User: What surface does this antibody Fv cover on its target, a VOC family protein from Sporosarcina?

Target: MLFEKIDTVFIPVRNLDSALHFYVDVLGGTPGWKDDNGVYQAVTFGDTSVTLCTNQHEHEQQTNRSLFSLYTASIVEAQAYLTSHGTDVSNIMEDGAKYLIAQDPDGNRIEVCSY

Starting heavy and light chains: VH: DVQLQESGPSLVKPSQTLSLTCSVTGDSITRGAWSWIRKFPGNRLEYMGYVITTGNTRYNPSLKSRISITRDTSKNQYYLDLNSVTTEDTATYYCANNPGEYWGQGTLVTVSA VL: DIVLTQSPATLSVTPGNSVSLSCRASQSEDVVVHWYQQKSHESPRLLIKFTKYLQSGIPSRFSGSGSGTDFTLSINSVETEDFGMYFCQQVNLNSITFGGGTKLEIK

The two are predicted to dock like this:
């Protein structure tokens, strides 16, 4: 199989410290590889990672689509947990699976789902 | 060691605005959710609302026309304003995080002519 | 809004016995609950968060369980310092409400 797995999802952030608080301290990701210049920082969730990047010169626009989705066994607990950490979260919606949309400190949209 | 402390008047006249301050030490109000809760005579608790990291707020719908929660992150304080009070707003007012791991001592506010 | 009904309103118990306190939500939507203790002239104290997680510093004789609309706080071998009011709080993005409380008193 020529393409073996998804290696990472790049997430544009303005401030690594605020983003790391969200992705590590709130979401429970594990910090991984980082570059020497402090531009890139990987954060691992299970077998996959996201990579936080501070390159603001790309002129990327925030999208109305989720960058990726996190699975949870309890969407209701996830919503309450994220709210308690000050995360902006949506109501729980259902389209096959139950899901909600959370925003990171930079307004990046992240889906949380349960099925 | 996170500590919260309410301050403000203990007596407010009907139709006035009840204004309270919560001073937070040991943690930053720019993280988490920070709430106001009140306890009426007769041991009934009412959740009034909270403010989150972005400064966005959520209010109890029964209070939405009268309540405002604001903050000053440089002082690490957040505030309650409750407009147009009546004697039915007499209660002990608490500030707390959410879930309420840390609570202020509570301040009794009496609404009376 | 979701109404939380706590029962019984008053529970009399001899120290050393075990008790269970009930919290029932009025709607079939799934919620999580937090449990608080409040003694006379004190602020509420968090015991259980997110239905089942024991708060740091709370004795292991306290436990929480339940799902859907039915939730229970259990106290194994009640001690004299456990007497007071107990409140459940449901957490829903659109509404956070408290139950009416259960008074735990010495028999």
């Amino acid at each position: 199989m020529l393409f073996e797995k998804i290696d990472t999802v790049f997430i544009p952030v303005r401030n690594l410290d605020s983003a790391l608080h969200f992705y590590v301290d709130v979401l429970g990701g594990t910090p991984g590889w980082k570059d020497d210049n402090g531009v890139y920082q990987a954060v691992t969730f299970g077998d996959t990672s996201v990579t936080l990047c501070t390159n603001q010169h790309e002129h990327e626009q925030q999208t109305n689509r989720s960058l990726f989705s996190l699975y949870t066994a309890s969407i209701v607990e996830a919503q309450a947990y994220l709210t308690s950490h000050g995360t902006d979260v949506s109501n729980i919606m259902e389209d096959g699976a139950k899901y909600l949309i959370a925003q990171d400190p930079d307004g990046n949209r992240i889906e949380v789902c349960s099925y | 060691d996170v500590q919260l402390q309410e301050s403000g008047p203990s007596l407010v006249k009907p139709s006035q605005t009840l204004s309270l301050t919560c001073s937070v030490t040991g943690d930053s109000i720019t993280r988490g959710a920070w709430s106001w809760i009140r306890k009426f005579p007769g041991n009934r608790l009412e959740y009034m609302g909270y403010v989150i990291t972005t400064g966005n707020t959520r209010y109890n719908p029964s209070l939405k026309s009268r309540i405002s929660i604001t903050r000053d992150t440089s002082k690490n304080q957040y505030y309650l304003d409750l407009n147009s009070v009546t004697t039915e707003d007499t209660a002990t007012y608490y500030c707390a995080n959410n879930p309420g791991e840390y609570w202020g001592q509570g301040t009794l506010v009496t609404v009376s002519a | 809004d979701i109404v939380l009904t706590q029962s019984p309103a008053t529970l009399s118990v001899t120290p050393g016995n075990s008790v269970s306190l009930s919290c029932r939500a009025s709607q079939s939507e799934d919620v999580v609950v937090h449990w608080y203790q409040q003694k006379s002239h004190e602020s509420p104290r968090l015991l259980i968060k997110f239905t089942k997680y024991l708060q740091s510093g709370i004795p292991s004789r306290f436990s929480g369980s339940g799902s859907g609309t039915d939730f229970t706080l259990s106290i194994n071998s009640v001690e004299t310092e456990d007497f007071g009011m107990y409140f459940c709080q449901q957490v829903n993005l659109n509404s956070i409400t408290f139950g009416g409380g259960t008074k735990l008193e010495i028999k």

Reply: It covers the helix from target V76 to H85, the following loop through N91, and nearby H21. Numbering is sequential along each chain. However plausible, the structures and outcomes here are computed, not measured.

User: Trial 1 makes heavy G32L and Y50Q. G32, in CDR-H1, grazes target S84, H85 and G86, while Y50, in CDR-H2, rests on T83. Is that affinity-enhancing, reducing or neutral?

Reply: Strongly affinity-reducing, by prediction. No reliable complex emerges. Leucine may crowd the helix end, and glutamine gives up an aromatic face.

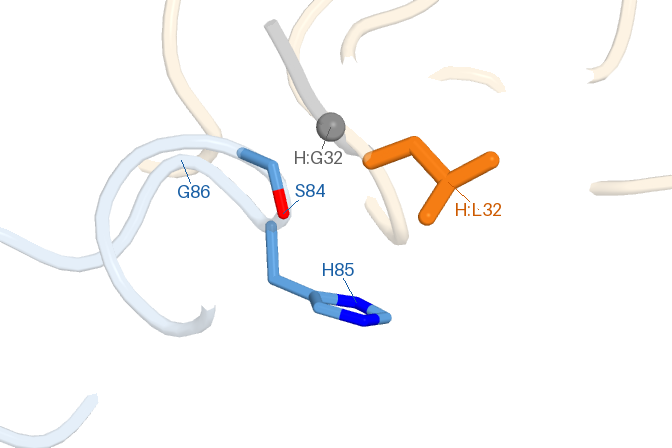
Heavy G32L near target S84, H85 and G86, with the old side chain gray, the new orange and the target blue. Each close-up shows one of several predicted models, with close polar atoms joined by dashes; the text follows the consensus of the predictions, so the two can differ.

User: Trial 2 puts asparagine at both sites, heavy G32N and Y50N. Is it a stronger or weaker binder than the baseline?

Reply: Predicted to be much weaker, again without a trustworthy pose. Either added bulk at 32 or the missing ring at 50 could be responsible.

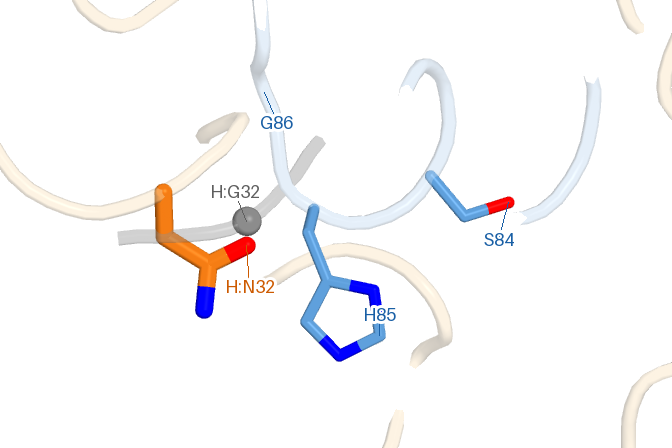
Heavy G32N near target S84, H85 and G86.

User: Trial 3 makes light D30N and L93F. D30, in CDR-L1, brushes target V76; L93, in CDR-L3, lies against Q79, V89, S90 and N91. How does recognition change?

Reply: Modelled recognition worsens. N30 reaches target I92, but F93 keeps only S90 and N91. Heavy Y50 leaves T83, and light N94 loses its hydrogen bond to N91. The rigid ring may fit poorly between helix and loop.

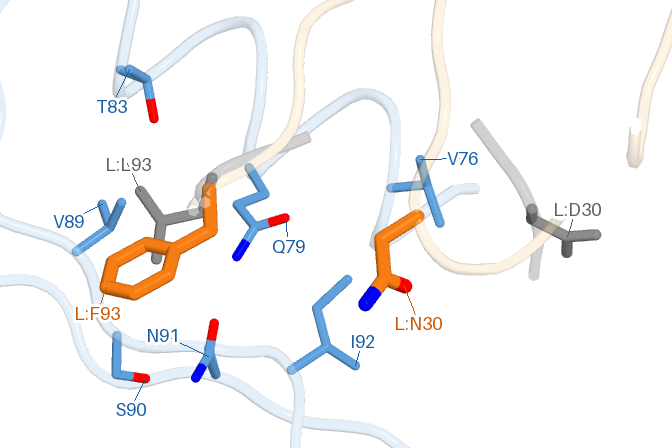
Light L93F and D30N with target V76, Q79, V89 and I92.

User: Trial 4 makes light Y53N and L93Q. Y53, in CDR-L2, touches and hydrogen-bonds to target E77; L93 spans Q79 and the loop. What happens to engagement?

Reply: Predicted engagement is about unchanged. N53 lets go of E77 and light N94 loses its bond to N91, but Q93 meets target I92 and bonds to its backbone, while light D30 settles on V76. These gains may offset the losses.

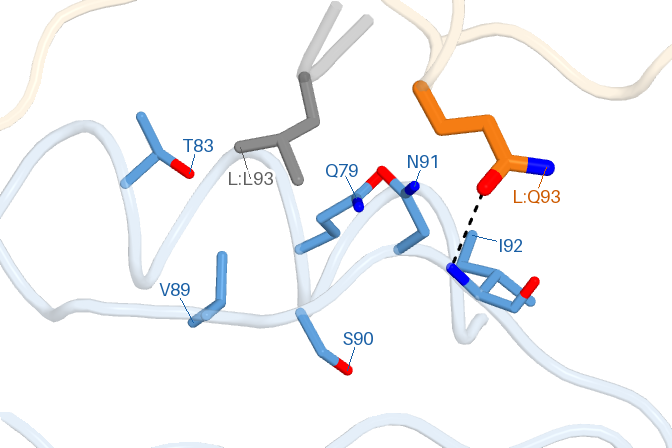
Light L93Q near target Q79, V89 and I92.

User: Trial 5 makes heavy Y50W and I52V, which start against target T83 and against G86 and D88, respectively. Does binding weaken or strengthen?

Reply: It is expected to weaken sharply, and no dependable pose forms. Both mutations preserve chemical character, so size may matter here: tryptophan adds bulk and valine shortens reach.

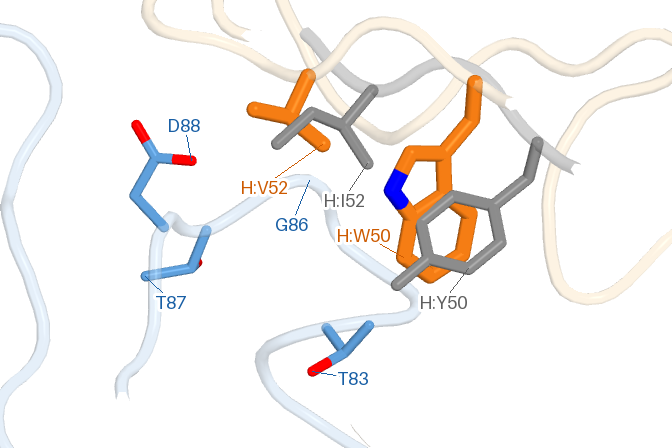
Heavy I52V and Y50W near target T83, G86 and D88.

User: Trial 6 makes heavy R31M and T53L. R31 leans on target H21; T53 touches G86 and hydrogen-bonds to its backbone. How would you categorise the pair?

Reply: As affinity-reducing in the prediction. M31 keeps H21, but L53 loses G86, plausibly for want of a hydroxyl. Heavy A33 also leaves S84, and new bonds from heavy R58 to V89 and N91 do not compensate.

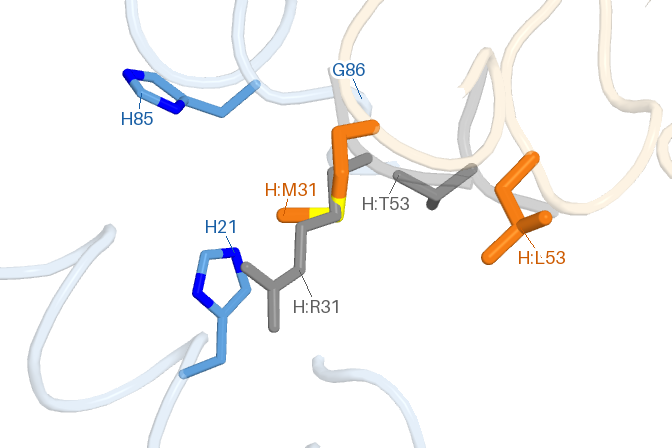
Heavy T53L and R31M near target H21, H85 and G86.

User: Trial 7 is heavy N98L, in CDR-H3, where asparagine just skims target S84. Stronger or weaker?

Reply: Stronger, as computed, and it becomes the baseline. Leucine also only skims S84, but heavy T53 gains a backbone-to-backbone hydrogen bond with G86. The benefit may be indirect, through better seating of the loops.

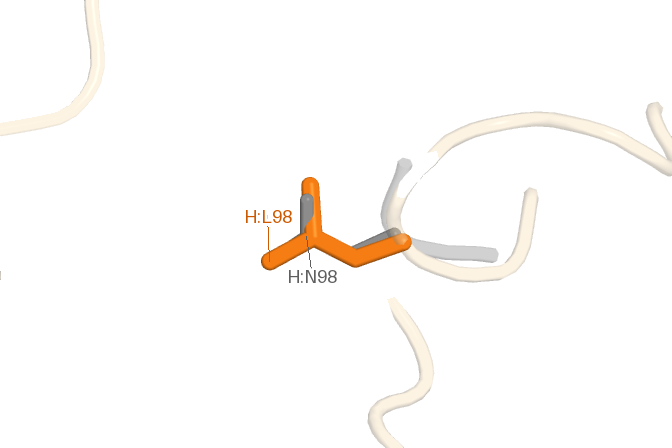
Heavy N98L, with no target residue close enough to draw.

User: Trial 8 is light I96Y, at a CDR-L3 position with no lasting target contact. How does it alter recognition?

Reply: Predicted recognition stays about level, so I96 remains. Tyrosine grazes target T83 and heavy L98 closes on S84, but heavy G32 loses a backbone bond to H85. It looks like an even trade.

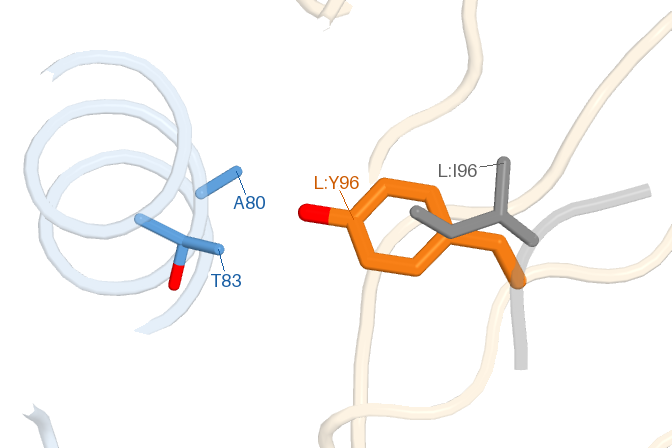
Light I96Y near target A80 and T83.

User: Trial 9 makes heavy G32N and light Y53F. In the baseline, G32 bonds backbone-to-backbone with target H85, and Y53 bonds to E77. How does engagement respond?

Reply: It weakens in the model. N32 keeps its bond and presses on H85, but F53, lacking the hydroxyl, only brushes E77, and heavy N56 loses a bond to D88. Since trial 4 tolerates losing Y53, that hydroxyl may not be the whole explanation.

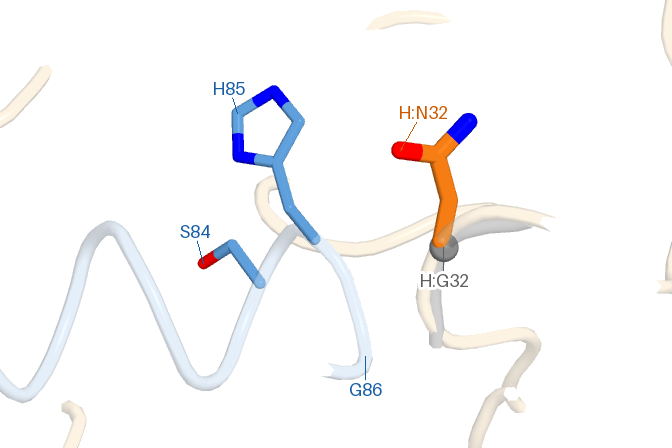
Heavy G32N beside target S84, H85 and G86.

User: Trial 10 makes heavy G32R, at that H85 contact, and light L93F, replacing the leucine across Q79 and the loop. Does this weaken or strengthen binding?

Reply: Predicted binding weakens greatly. R32 loses the H85 bond and F93 holds only N91. Heavy R31 gains a bond to H21, but heavy A33 leaves S84 and heavy N56 loses its D88 bond. Two bulky residues probably unseat the antibody.

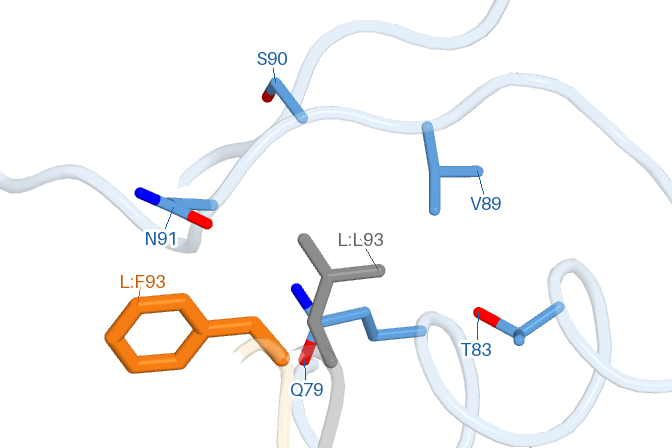
Light L93F near target Q79, V89 and N91.

User: Trial 11 is heavy P99S, in CDR-H3, where proline lightly touches target S84. Which category?

Reply: Affinity-reducing, by prediction. Serine touches S84 just as lightly, but backbone bonds from heavy G32 to H85 and heavy T53 to G86 vanish. New contacts, including a salt bridge from light D30 to target K98, fall short. Proline's rigidity may keep the interface aligned.

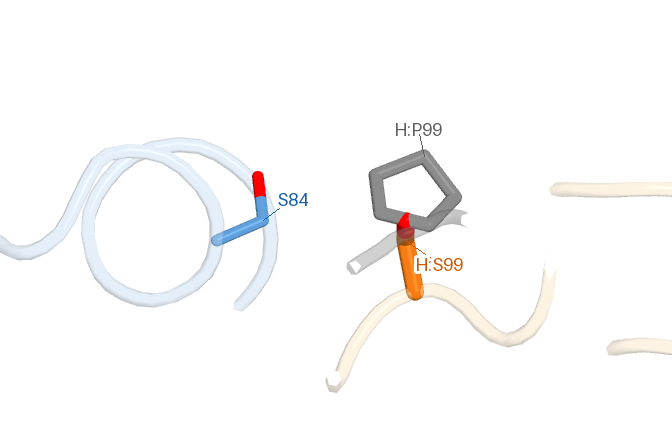
Heavy P99S near target S84.

User: Trial 12 makes heavy A33V and light F50N. A33 nestles against target S84 with a backbone bond; F50 covers E77, A80 and Y81. Stronger or weaker?

Reply: Far weaker in the prediction, with no credible pose. Branched valine may crowd the helix, while asparagine cannot supply phenylalanine's broad nonpolar face.

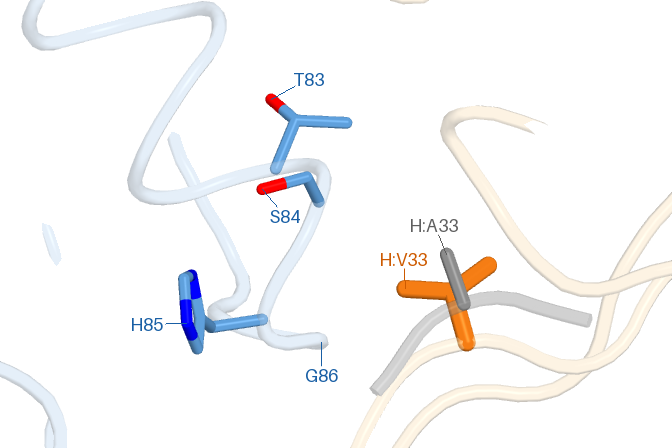
Heavy A33V near target T83, S84, H85 and G86.

User: Trial 13 makes heavy G32L and light F50H, at the H85 backbone bond and the patch around A80. What becomes of recognition?

Reply: Modelled recognition worsens greatly, and the pose is unresolved. Histidine keeps a ring but is more polar. G32L also features in trial 1, so it could be responsible instead.

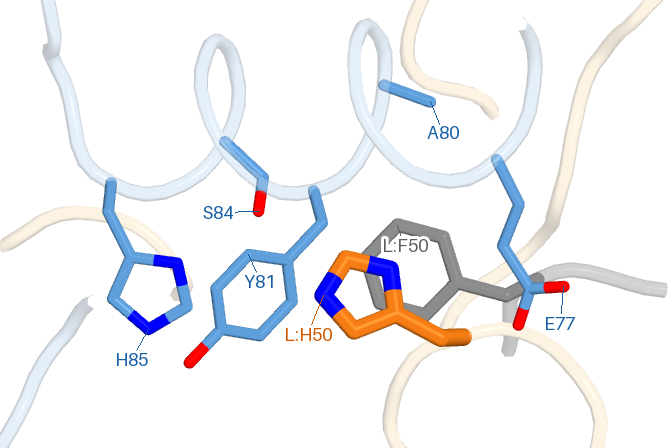
Light F50H near target E77, A80 and Y81.

User: Trial 14 makes light Y53K and L93P, replacing the partner of target E77 and the leucine on Q79, V89, S90 and N91. How does engagement change?

Reply: Predicted engagement strengthens, and both mutations join the baseline. K53 has no stable contact, while P93 keeps Q79 and V89. Heavy R58 gains a salt bridge to D88, heavy L98 meets S84 and light V91 meets T83, although heavy G32 and A33 lose their backbone bonds. Proline may stiffen CDR-L3, and lysine may suit the acidic E77, but their effects cannot be separated.

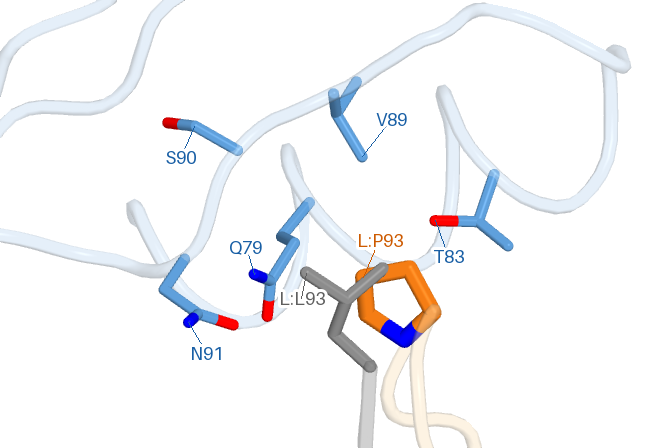
Light L93P near target Q79, T83 and V89.

User: Trial 15 makes heavy T53H and N56S. T53 hydrogen-bonds to target G86 through both side chain and backbone; N56 grazes D88. Does binding weaken or strengthen?

Reply: It is predicted to weaken severely. Neither new residue holds the target, heavy Y50 leaves T83, and heavy I52 and R58 leave D88. Histidine is probably too large to replace threonine against the backbone.

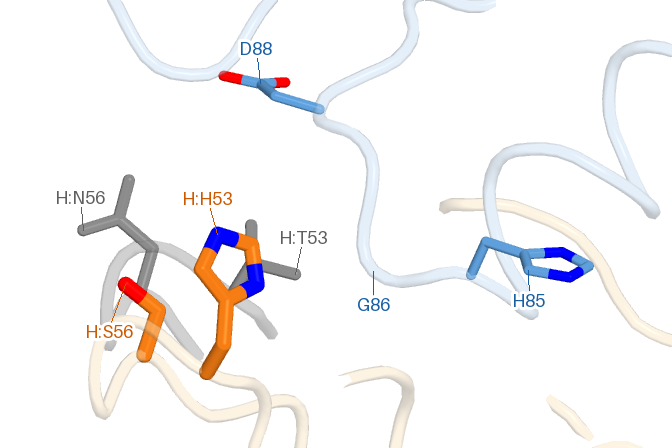
Heavy T53H and N56S near target H85, G86 and D88.

User: Trial 16 makes heavy G32Y and light P93K. G32 now skims target S84 through G86, and P93 sits on Q79 and V89. Enhancing, reducing or neutral?

Reply: Strongly affinity-reducing, as computed, with no convincing complex. Tyrosine may not fit the helix end, and lysine trades proline's constraint for a flexible, charged chain.

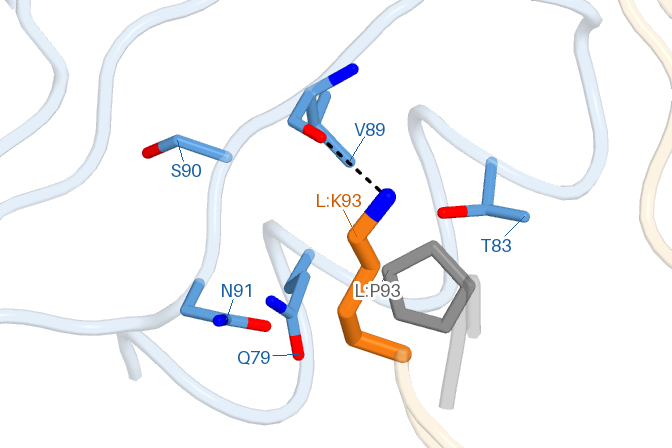
Light P93K near target Q79, V89 and N91.

User: Trial 17 makes heavy T54S and light V31L. T54 has no consistent contact, and V31 brushes target V76. Stronger or weaker?

Reply: Predicted to be stronger, so both are kept. S54 hydrogen-bonds to target D88, as does heavy N56, while heavy R58 loses its salt bridge there. L31 still only brushes V76, but light V32 gains A80. The smaller serine may aim its hydroxyl more freely, though either mutation could contribute.

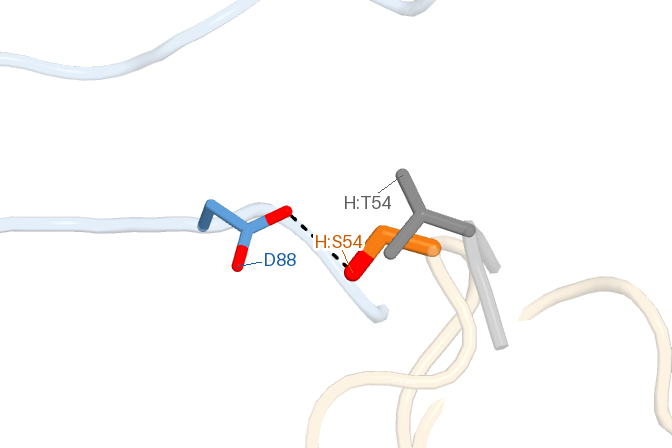
Heavy T54S beside target D88.

User: Which design is best overall?

Reply: That one, carrying heavy T54S and N98L with light V31L, Y53K and L93P. Its predicted binding is far better than the start's, with a confidently modelled interface in which light K53 now forms a salt bridge to target E77.

Final chains: VH: DVQLQESGPSLVKPSQTLSLTCSVTGDSITRGAWSWIRKFPGNRLEYMGYVITSGNTRYNPSLKSRISITRDTSKNQYYLDLNSVTTEDTATYYCANLPGEYWGQGTLVTVSA VL: DIVLTQSPATLSVTPGNSVSLSCRASQSEDLVVHWYQQKSHESPRLLIKFTKKLQSGIPSRFSGSGSGTDFTLSINSVETEDFGMYFCQQVNPNSITFGGGTKLEIK

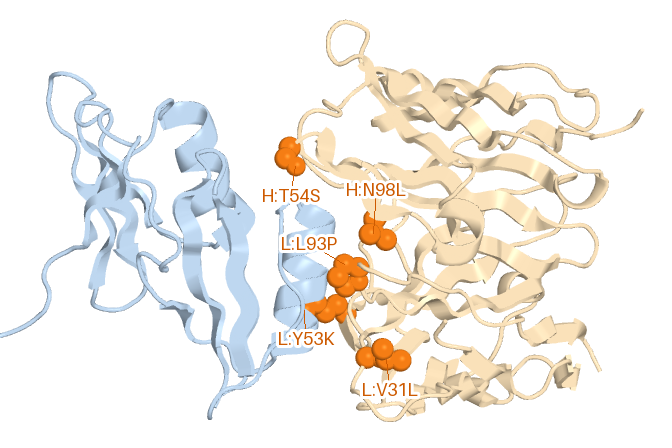
The final complex, with the target pale blue, the binder pale orange and mutated side chains as orange spheres.

User: What does this target want from a binder?

Reply: The predictions favor nonpolar cover along the helix: light V32 and F50 over target V76 to Y81, light P93 on Q79, heavy Y50 on T83 and a small heavy A33 on S84, with light K53 opposite E77. The target's loop suits compact hydrogen-bonding residues: heavy T53 at G86, heavy S54 and N56 at D88, and light N94 at N91, supported by heavy I52 and R58. In CDR-H3, L98 and P99 are favored despite little direct contact.

Avoid losing heavy P99. More tentatively, since these mutations are only tried in pairs, avoid enlarging heavy G32 or T53, replacing heavy Y50 or light F50, or putting phenylalanine or lysine at light 93.